Side-chain edits in a nanobody modelled against a Cellulomonas EIIB subunit

The target was the PTS transporter subunit EIIB, or possibly one domain of it, from an unclassified Cellulomonas.

Target sequence: MTEVDAARVADALLAAVGGVGNIALLTRCWARLRFELVNPDAVDRDAVSAVPEVVLGVHQHGQFQVVLRAGLLETFAALENLLLQPRPAQDRRDEDAPYER

Starting nanobody, numbered sequentially along the chain: QVQLQESGGGLVQAGGSLRLSCAASGQTFGIESMGWFRQAPGKEREFVALIIVSNGNAYYADSVQGRFTISRDNAETTVYLQMNSLKPEDTAVYYCAADAPNPYNPRGFDDYWGQGTQVTVSS

The two are predicted to dock like this:
């Protein structure tokens, strides 16, 4: 009950900030995840706020920052793992897809 | 490295007010935010409030929104937590926290914590 489902939180935040391709750098501090984003305007603020573990999301210092009420280290580790995974082919540009004709 | 020292804790009746202070010293250049966590006996540590050093914007946990106010002085080395309309549920050890860039890893941040100050709210 008190344990955070870090994989679910990480997946939700990743989608809300515009996907792996939109994250230039991920860091963290005492209560915050810190996203340096390629396109900061891609953040879906409503989706961020919908995550129950999120206290707030805020743009500052060239970063989008998310404060978590709990599970920061576990969520950060889950996000790091998602950033290191090979992206699925369907998440790639058209030049990577077979030409039909 | 940064040292944080809290003060201002104590015993207060429900409905009362208390003001906590947190003085930062040492290598305070680069501190980006300061804030407060609290921990009651038998409970997990809980976020309370955060202030952004560069612009003074403040953020709060839902449980204290409208009752607590975080602020900082002009020198930007001391932050305060004004706690109004206190409830017995606010009884906890309150810890000041800060984050700053790690001088040996410029992509990382270090977290700093104070020793804590006890706040006890009697009914």
């Amino acid at each position: 009950m008190t344990e955070v489902d870090a994989a679910r939180v990480a997946d939700a935040l990743l989608a809300a900030v515009g996907g792996v391709g939109n994250i230039a750098l991920l860091t963290r501090c005492w209560a915050r995840l810190r996203f340096e984003l390629v396109n900061p305007d891609a953040v879906d603020r409503d989706a961020v706020s919908a995550v129950p573990e999120v206290v707030l999301g805020v743009h500052q210092h060239g970063q989008f920052q998310v404060v978590l009420r709990a599970g920061l280290l576990e969520t950060f580790a889950a996000l790091e793992n998602l950033l290191l995974q090979p992206r699925p082919a369907q998440d790639r540009r058209d030049e990577d897809a077979p030409y039909e004709r | 490295q940064v040292q944080l020292q809290e003060s201002g804790g104590g015993l207060v009746q429900a409905g009362g007010s208390l003001r906590l202070s947190c003085a930062a010293s040492g290598q305070t250049f680069g501190i980006e935010s300061m804030g407060w966590f609290r921990q009651a006996p038998g409970k997990e540590r809980e976020f309370v409030a955060l202030i952004i050093v560069s612009n003074g914007n403040a953020y709060y946990a839902d449980s204290v929104q409208g009752r607590f106010t975080i602020s900082r002085d002009n020198a930007e080395t001391t932050v305060y937590l004004q706690m109004n309309s206190l409830k017995p549920e606010d009884t906890a050890v309150y810890y000041c926290a800060a984050d700053a860039p790690n001088p040996y890893n410029p992509r990382g941040f270090d977290d700093y914590w104070g020793q804590g100050t006890q706040v006890t709210v009697s009914s």

All structures and outcomes were computed rather than measured, with each effect judged from the predicted interface.

1. The binder edits Y59R and D99I weakened the modelled interaction. Y59, in CDR2, had rested against target L56 and V58, while D99, in CDR3, had lain against target C29 and W30 and formed salt bridges with target R32 and R34. No reliable complex was predicted, perhaps because isoleucine cannot pair with arginine. The starting nanobody remained the working design.

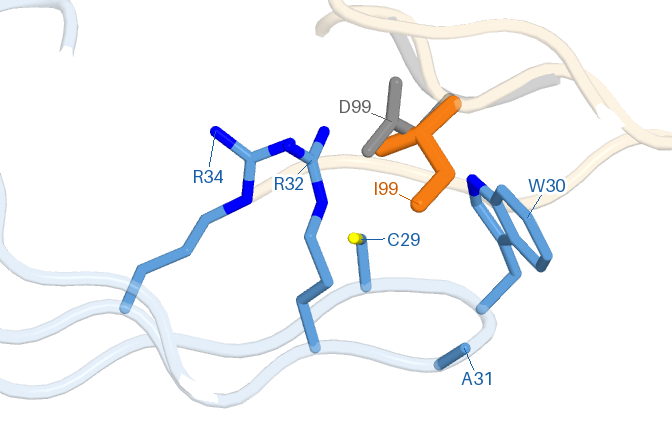
D99I laid onto the earlier design's pose, with the old side chain gray, the new one orange, and target C29, W30, A31, R32 and R34 blue. Only one of the repeated predictions is pictured each time, with dashes for its possible hydrogen bonds; the discussion ignores those that don't recur across predictions.

2. Predicted affinity decreased with I52Y and D99L. The first edit put a large ring in CDR2, where isoleucine had touched target Q60. The second kept roughly the shape of aspartate but removed the charge facing target R32 and R34. The candidate could not be placed with confidence, so crowding and lost charge both remained possible causes.

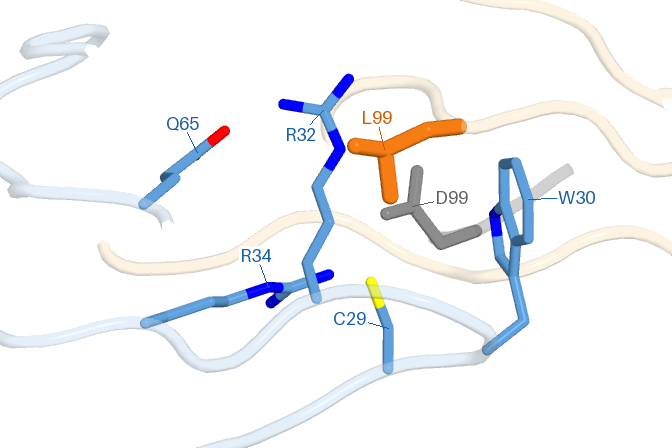
D99L with target C29, W30, R32, R34 and Q65.

3. G35P with R107E gave a poorer predicted binder. G35, in CDR1, had only grazed target W30, and R107, in CDR3, had only grazed target L25. Such light contacts explained little, and the new binding geometry was uncertain. Proline restricts the backbone and may have disturbed the fold, although the charge reversal could also have mattered.

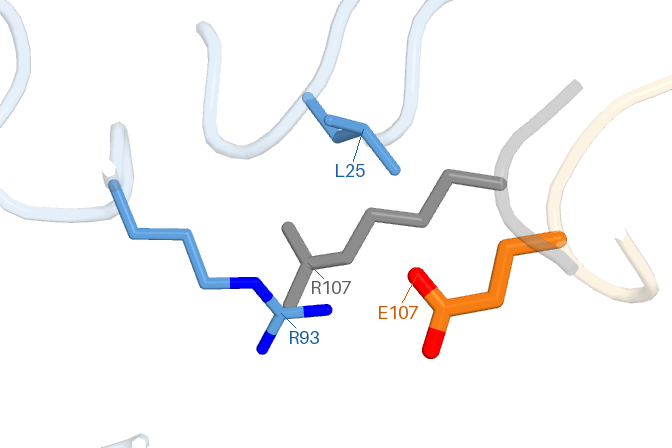
R107E with target L25 and R93.

4. E32H and I52L were together expected to reduce affinity. Binder E32, in CDR1, had formed a salt bridge with target R34 and leaned on target H61, while binder I52 had met target Q60. Histidine is mostly neutral and would probably forfeit that bridge, but the model offered no dependable arrangement in which to check this.

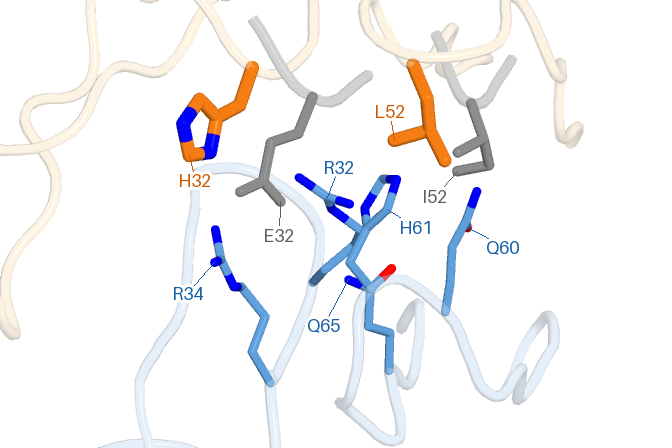
E32H and I52L with target R32, R34, Q60, H61 and Q65.

5. With E32D and S33T, both in CDR1, the modelled interaction became stronger. The shorter acid kept the salt bridge to target R34 and added a hydrogen bond to target H61. S33 had hydrogen-bonded to target W30 and R32; threonine, with its extra methyl group, kept the latter bond and packed against the tryptophan. Elsewhere, binder L50 reached target V67, and binder R107 settled against target L25 and formed a salt bridge with target E36. The pair seemed to refine the fit while preserving the chemistry, and this candidate became the working design.

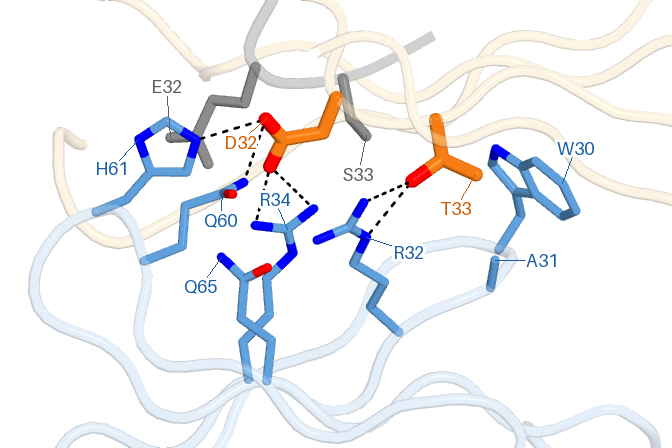
E32D and S33T with target W30, A31, R32, R34, Q60, H61 and Q65.

6. Combining F29S with L50Y lowered predicted affinity, and the candidate was not kept. Binder position 29, in CDR1, had no consistent target contact with either side chain. In CDR2, L50 had touched target W30 and V67, and tyrosine extended this to target R32 and L56. The contacts therefore did not explain the decline.

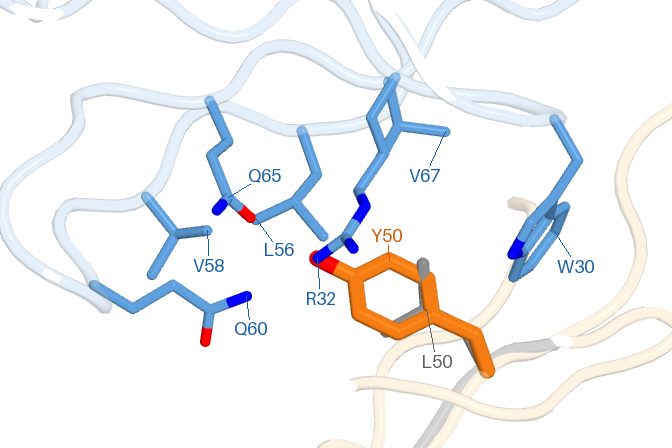
L50Y, with the old binder laid onto the new pose, among target W30, R32, L56, V58, Q60, Q65 and V67.

7. The candidate carrying S54E and R107V was a poorer predicted binder. In CDR2, S54 had made no lasting contact, and glutamate merely brushed target Q60 and H61. Valine gave up the arginine's packing against target L25 and its salt bridge with target E36, a plausible cost for which the new acid offered little in return.

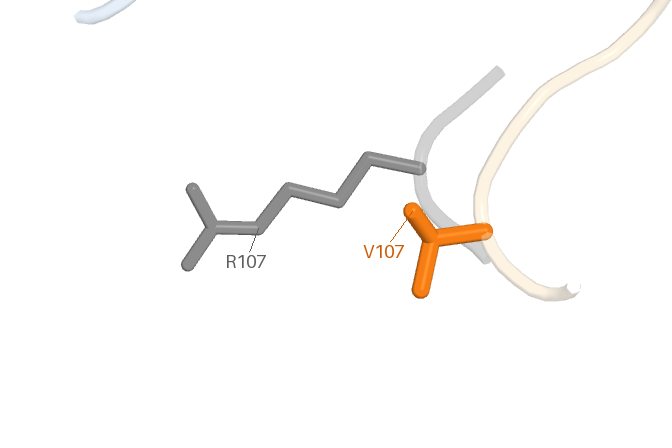
R107V, with the old binder laid onto the new pose and no target residue near enough to be drawn.

8. I52R and D111M made the modelled interaction much weaker. I52 had no persistent contact in the working design, but D111, in CDR3, had paired with target R28, packed against target C29 and W30, and hydrogen-bonded to the backbone of that tryptophan. No credible complex emerged. Methionine cannot reproduce the polar interactions of a carboxylate, and an added arginine may also have suited this basic surface poorly.

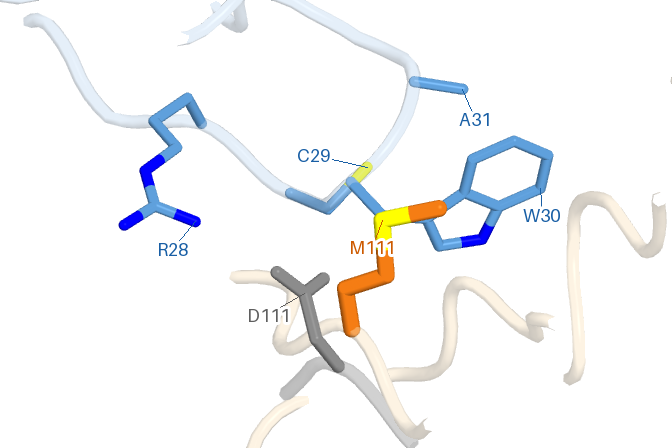
D111M laid onto the earlier design's pose, with target R28, C29, W30 and A31.

9. Predicted affinity fell sharply with the adjacent CDR3 edits A98I and D99V. A98 had been in marginal contact with target W30, while D99 had sat against target C29 and W30 and paired with target R34. The candidate's placement was unresolved. Two branched hydrophobic residues may have crowded the tryptophan while leaving the arginine short of a partner.

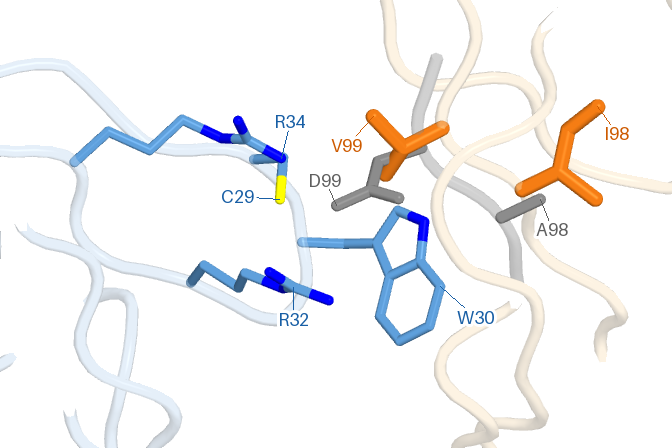
D99V and A98I with target C29, W30, R32 and R34.

10. I52T together with R107P was expected to hurt binding badly. I52 had no regular partner to lose, whereas R107 had engaged target L25 and E36. Proline removed the positive charge and may have reshaped CDR3, although the predicted complex was too uncertain to show this.

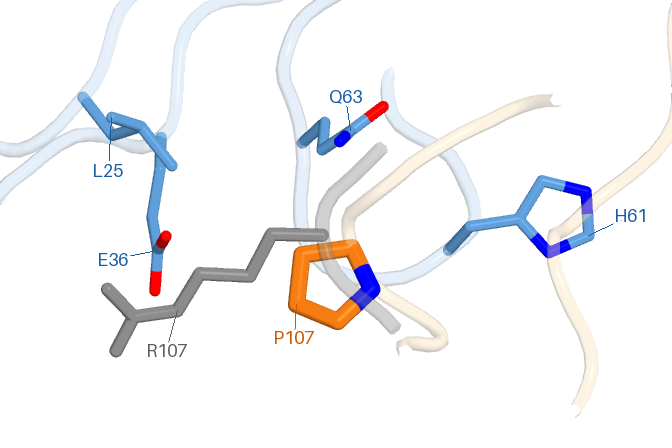
R107P with target L25, E36, H61 and Q63.

11. The CDR2 edits L50V and Y59D produced a far poorer predicted binder. L50 had covered target W30 and V67, and Y59 had lightly touched target L56. The model found no convincing placement. Shortening one side chain and charging the other probably made a poor match for this hydrophobic patch.

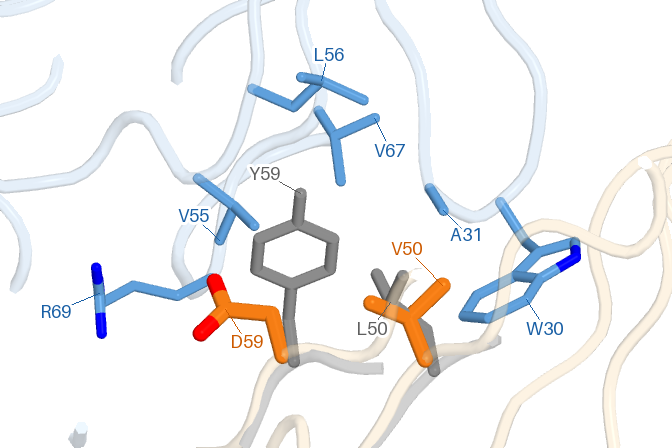
L50V and Y59D laid onto the earlier design's pose, with target W30, A31, V55, L56, V67 and R69.

12. After L50F and D99W, the modelled interaction weakened greatly. Both edits put aromatic rings where smaller side chains had adjoined target W30, and the second also removed the acid paired with target R34. The new contacts could not be established, but excess bulk and lost charge were both reasonable suspects.

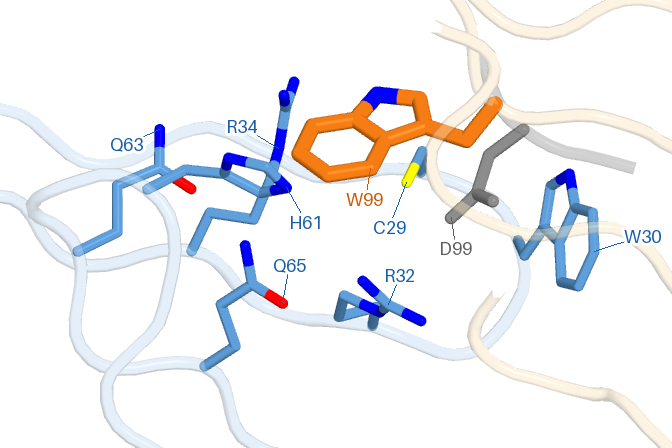
D99W with target C29, W30, R32, R34, H61, Q63 and Q65.

13. Y59R and D99S were expected to reduce affinity substantially. The tyrosine that had skimmed target L56 became charged, and the acid facing target R34 became neutral. No trustworthy structure of the complex resulted. Since serine is small and polar, bulk alone seemed an unlikely explanation for the losses involving binder position 99, though the accompanying edit prevented a firm conclusion.

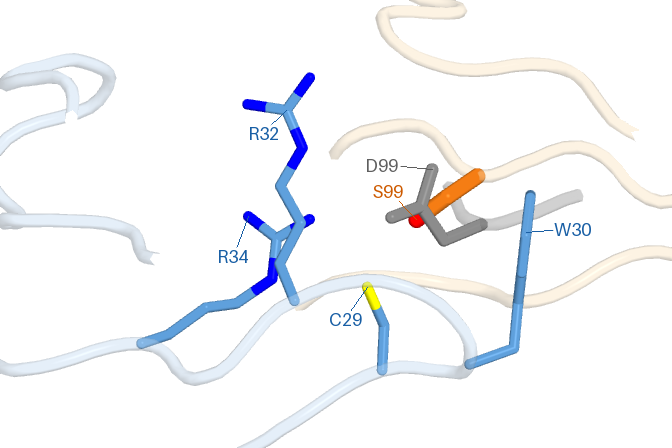
D99S with target C29, W30, R32 and R34.

14. Predicted affinity increased with L50Y and I52V, and both entered the working design. Tyrosine retained the leucine's contacts with target W30 and V67 and added target R32, whose flat charged group can lie favorably against a ring. Valine just reached target Q60, where isoleucine had lacked a stable contact. Binder T33 switched its hydrogen bond from target R32 to W30. In the framework, E44 met target A70, and F47 exchanged packing on target R69 for A31. Because L50Y had also appeared in candidate 6, its value seemed to depend on its companion; the smaller valine may have left room for the ring.

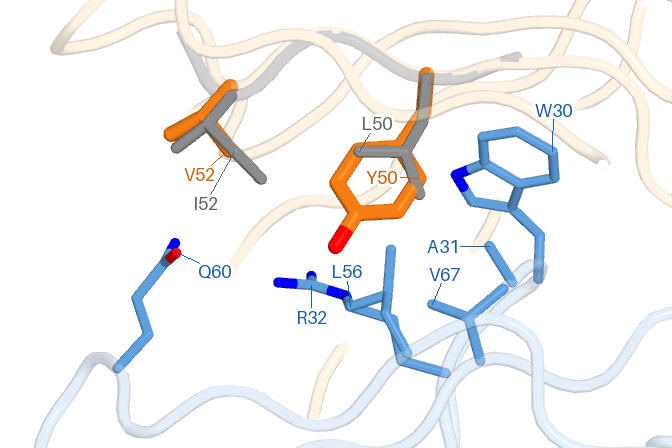
L50Y and I52V, with the old binder laid onto the new pose, among target W30, A31, R32, L56, Q60 and V67.

15. S54D with F109A yielded a much poorer predicted binder. Aspartate made glancing contact with target Q60, where serine had held none, and in CDR3 alanine still touched target R34, as phenylalanine had. The nanobody shifted, however, and its T33 lost the hydrogen bond to target W30, while its E44 left target A70 and the like-charged E74. This rearrangement may have caused the loss, but it could not be assigned to either edit.

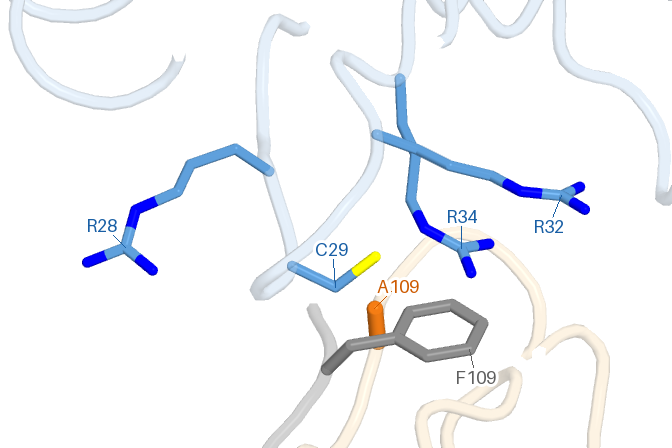
F109A with target R28, C29, R32 and R34.

16. The modelled interaction was weaker with S54D and Y104D. The new D54 scarcely reached target H61, and position 104, in CDR3, had no settled contact before or after. Binder T33, F37 and Y59 gained contacts with target R32, A31 and V58, respectively, and binder E44 moved away from target E74. Binder F47 came off target W30, however, which may have outweighed those gains.

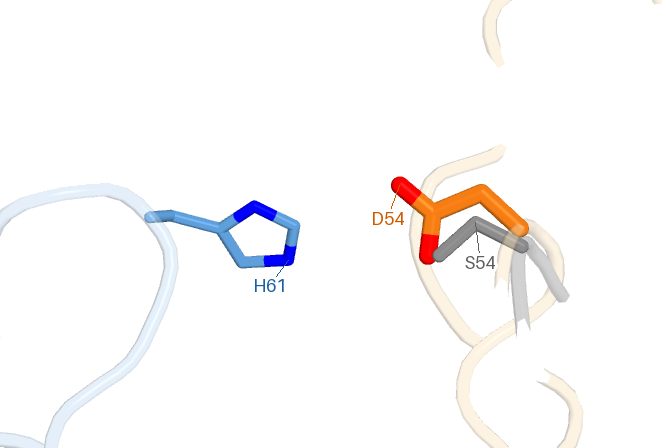
S54D with target H61.

17. Pairing S54D with G108A decreased predicted affinity steeply. Neither position, in CDR2 or CDR3, engaged the target consistently before or after, so direct contacts did not account for the result. Most of the indirect changes in candidate 16 recurred, including the separation of binder F47 from target W30. Replacing glycine may additionally have restricted the shape of CDR3.

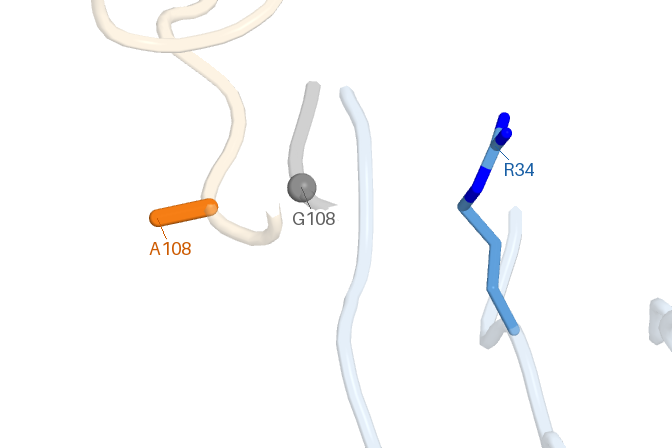
G108A with target R34.

18. The CDR3 edits D99E and F109Y were expected to hurt binding severely. In the working design, D99 had packed against target C29 and W30 and paired with target R32, while F109 had rested on target R34. The candidate had no well-defined binding mode. Glutamate preserved the charge, suggesting that side-chain length mattered too, unless the added tyrosine hydroxyl was responsible.

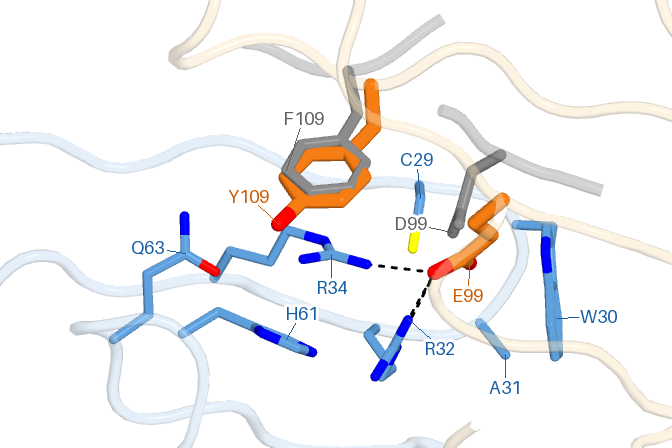
D99E and F109Y with target C29, W30, A31, R32, R34, H61 and Q63.

19. F29S and F109A made the modelled interaction much stronger, and both were carried forward. Binder position 29 still lacked a regular target contact, alanine gave up the phenylalanine's packing on target R34, and binder R107 lost its salt bridge to target E36. The contacts did not explain the gain, though removing two rings may have let the loops settle differently. Each edit had appeared in a poorer predicted binder (candidates 6 and 15), so neither could be called favorable by itself.

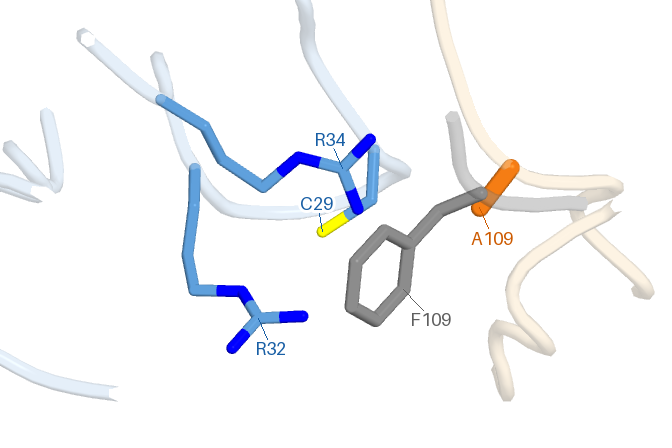
F109A with target C29, R32 and R34.

Candidate 19 was the best design overall and a far better predicted binder than the starting nanobody, with a confidently modelled interface. It carried F29S, E32D, S33T, L50Y, I52V and F109A.

Final sequence: QVQLQESGGGLVQAGGSLRLSCAASGQTSGIDTMGWFRQAPGKEREFVAYIVVSNGNAYYADSVQGRFTISRDNAETTVYLQMNSLKPEDTAVYYCAADAPNPYNPRGADDYWGQGTQVTVSS

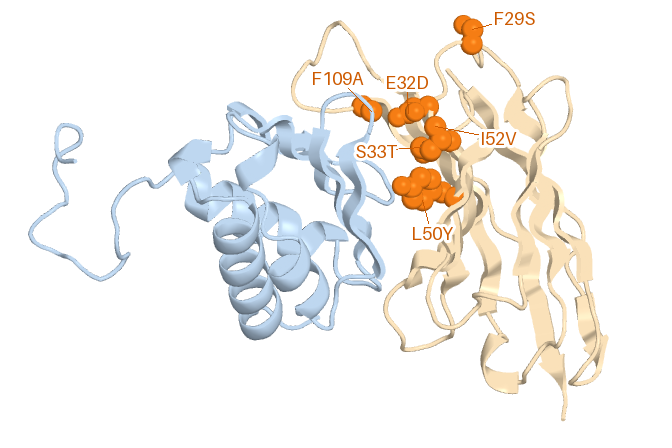
The whole final complex, with the target pale blue, the binder pale orange and the side chains that differ from the start as orange spheres.

The predictions favored a binder that enclosed target W30 and supplied acids to the arginines around it. Binder F37, F47, Y50 and A97 provided aromatic or small nonpolar surfaces for the tryptophan, and T33 offered it a hydrogen bond. The binder's rings at 47, 50 and 59 also covered the hydrophobic patch of target V55, L56 and V67. Aspartates carried the charged contacts: binder D99 paired with target R32 and R34, binder D111 with target R28, binder D62 with target R69, and binder D32 with target R32 while also hydrogen-bonding to target H61.

Smaller side chains were favored in particular combinations, namely binder V52 with Y50, and S29 with A109. The predictions most consistently disfavored replacing binder D99, whether with a hydrophobic residue, serine or the longer glutamate. They also went against candidates that removed the binder's acid at 32 or 111, added an acid at 54, charged position 59, replaced R107 or introduced proline at 35. Every edit was made as part of a pair, so these preferences were inferred from combinations and none was isolated.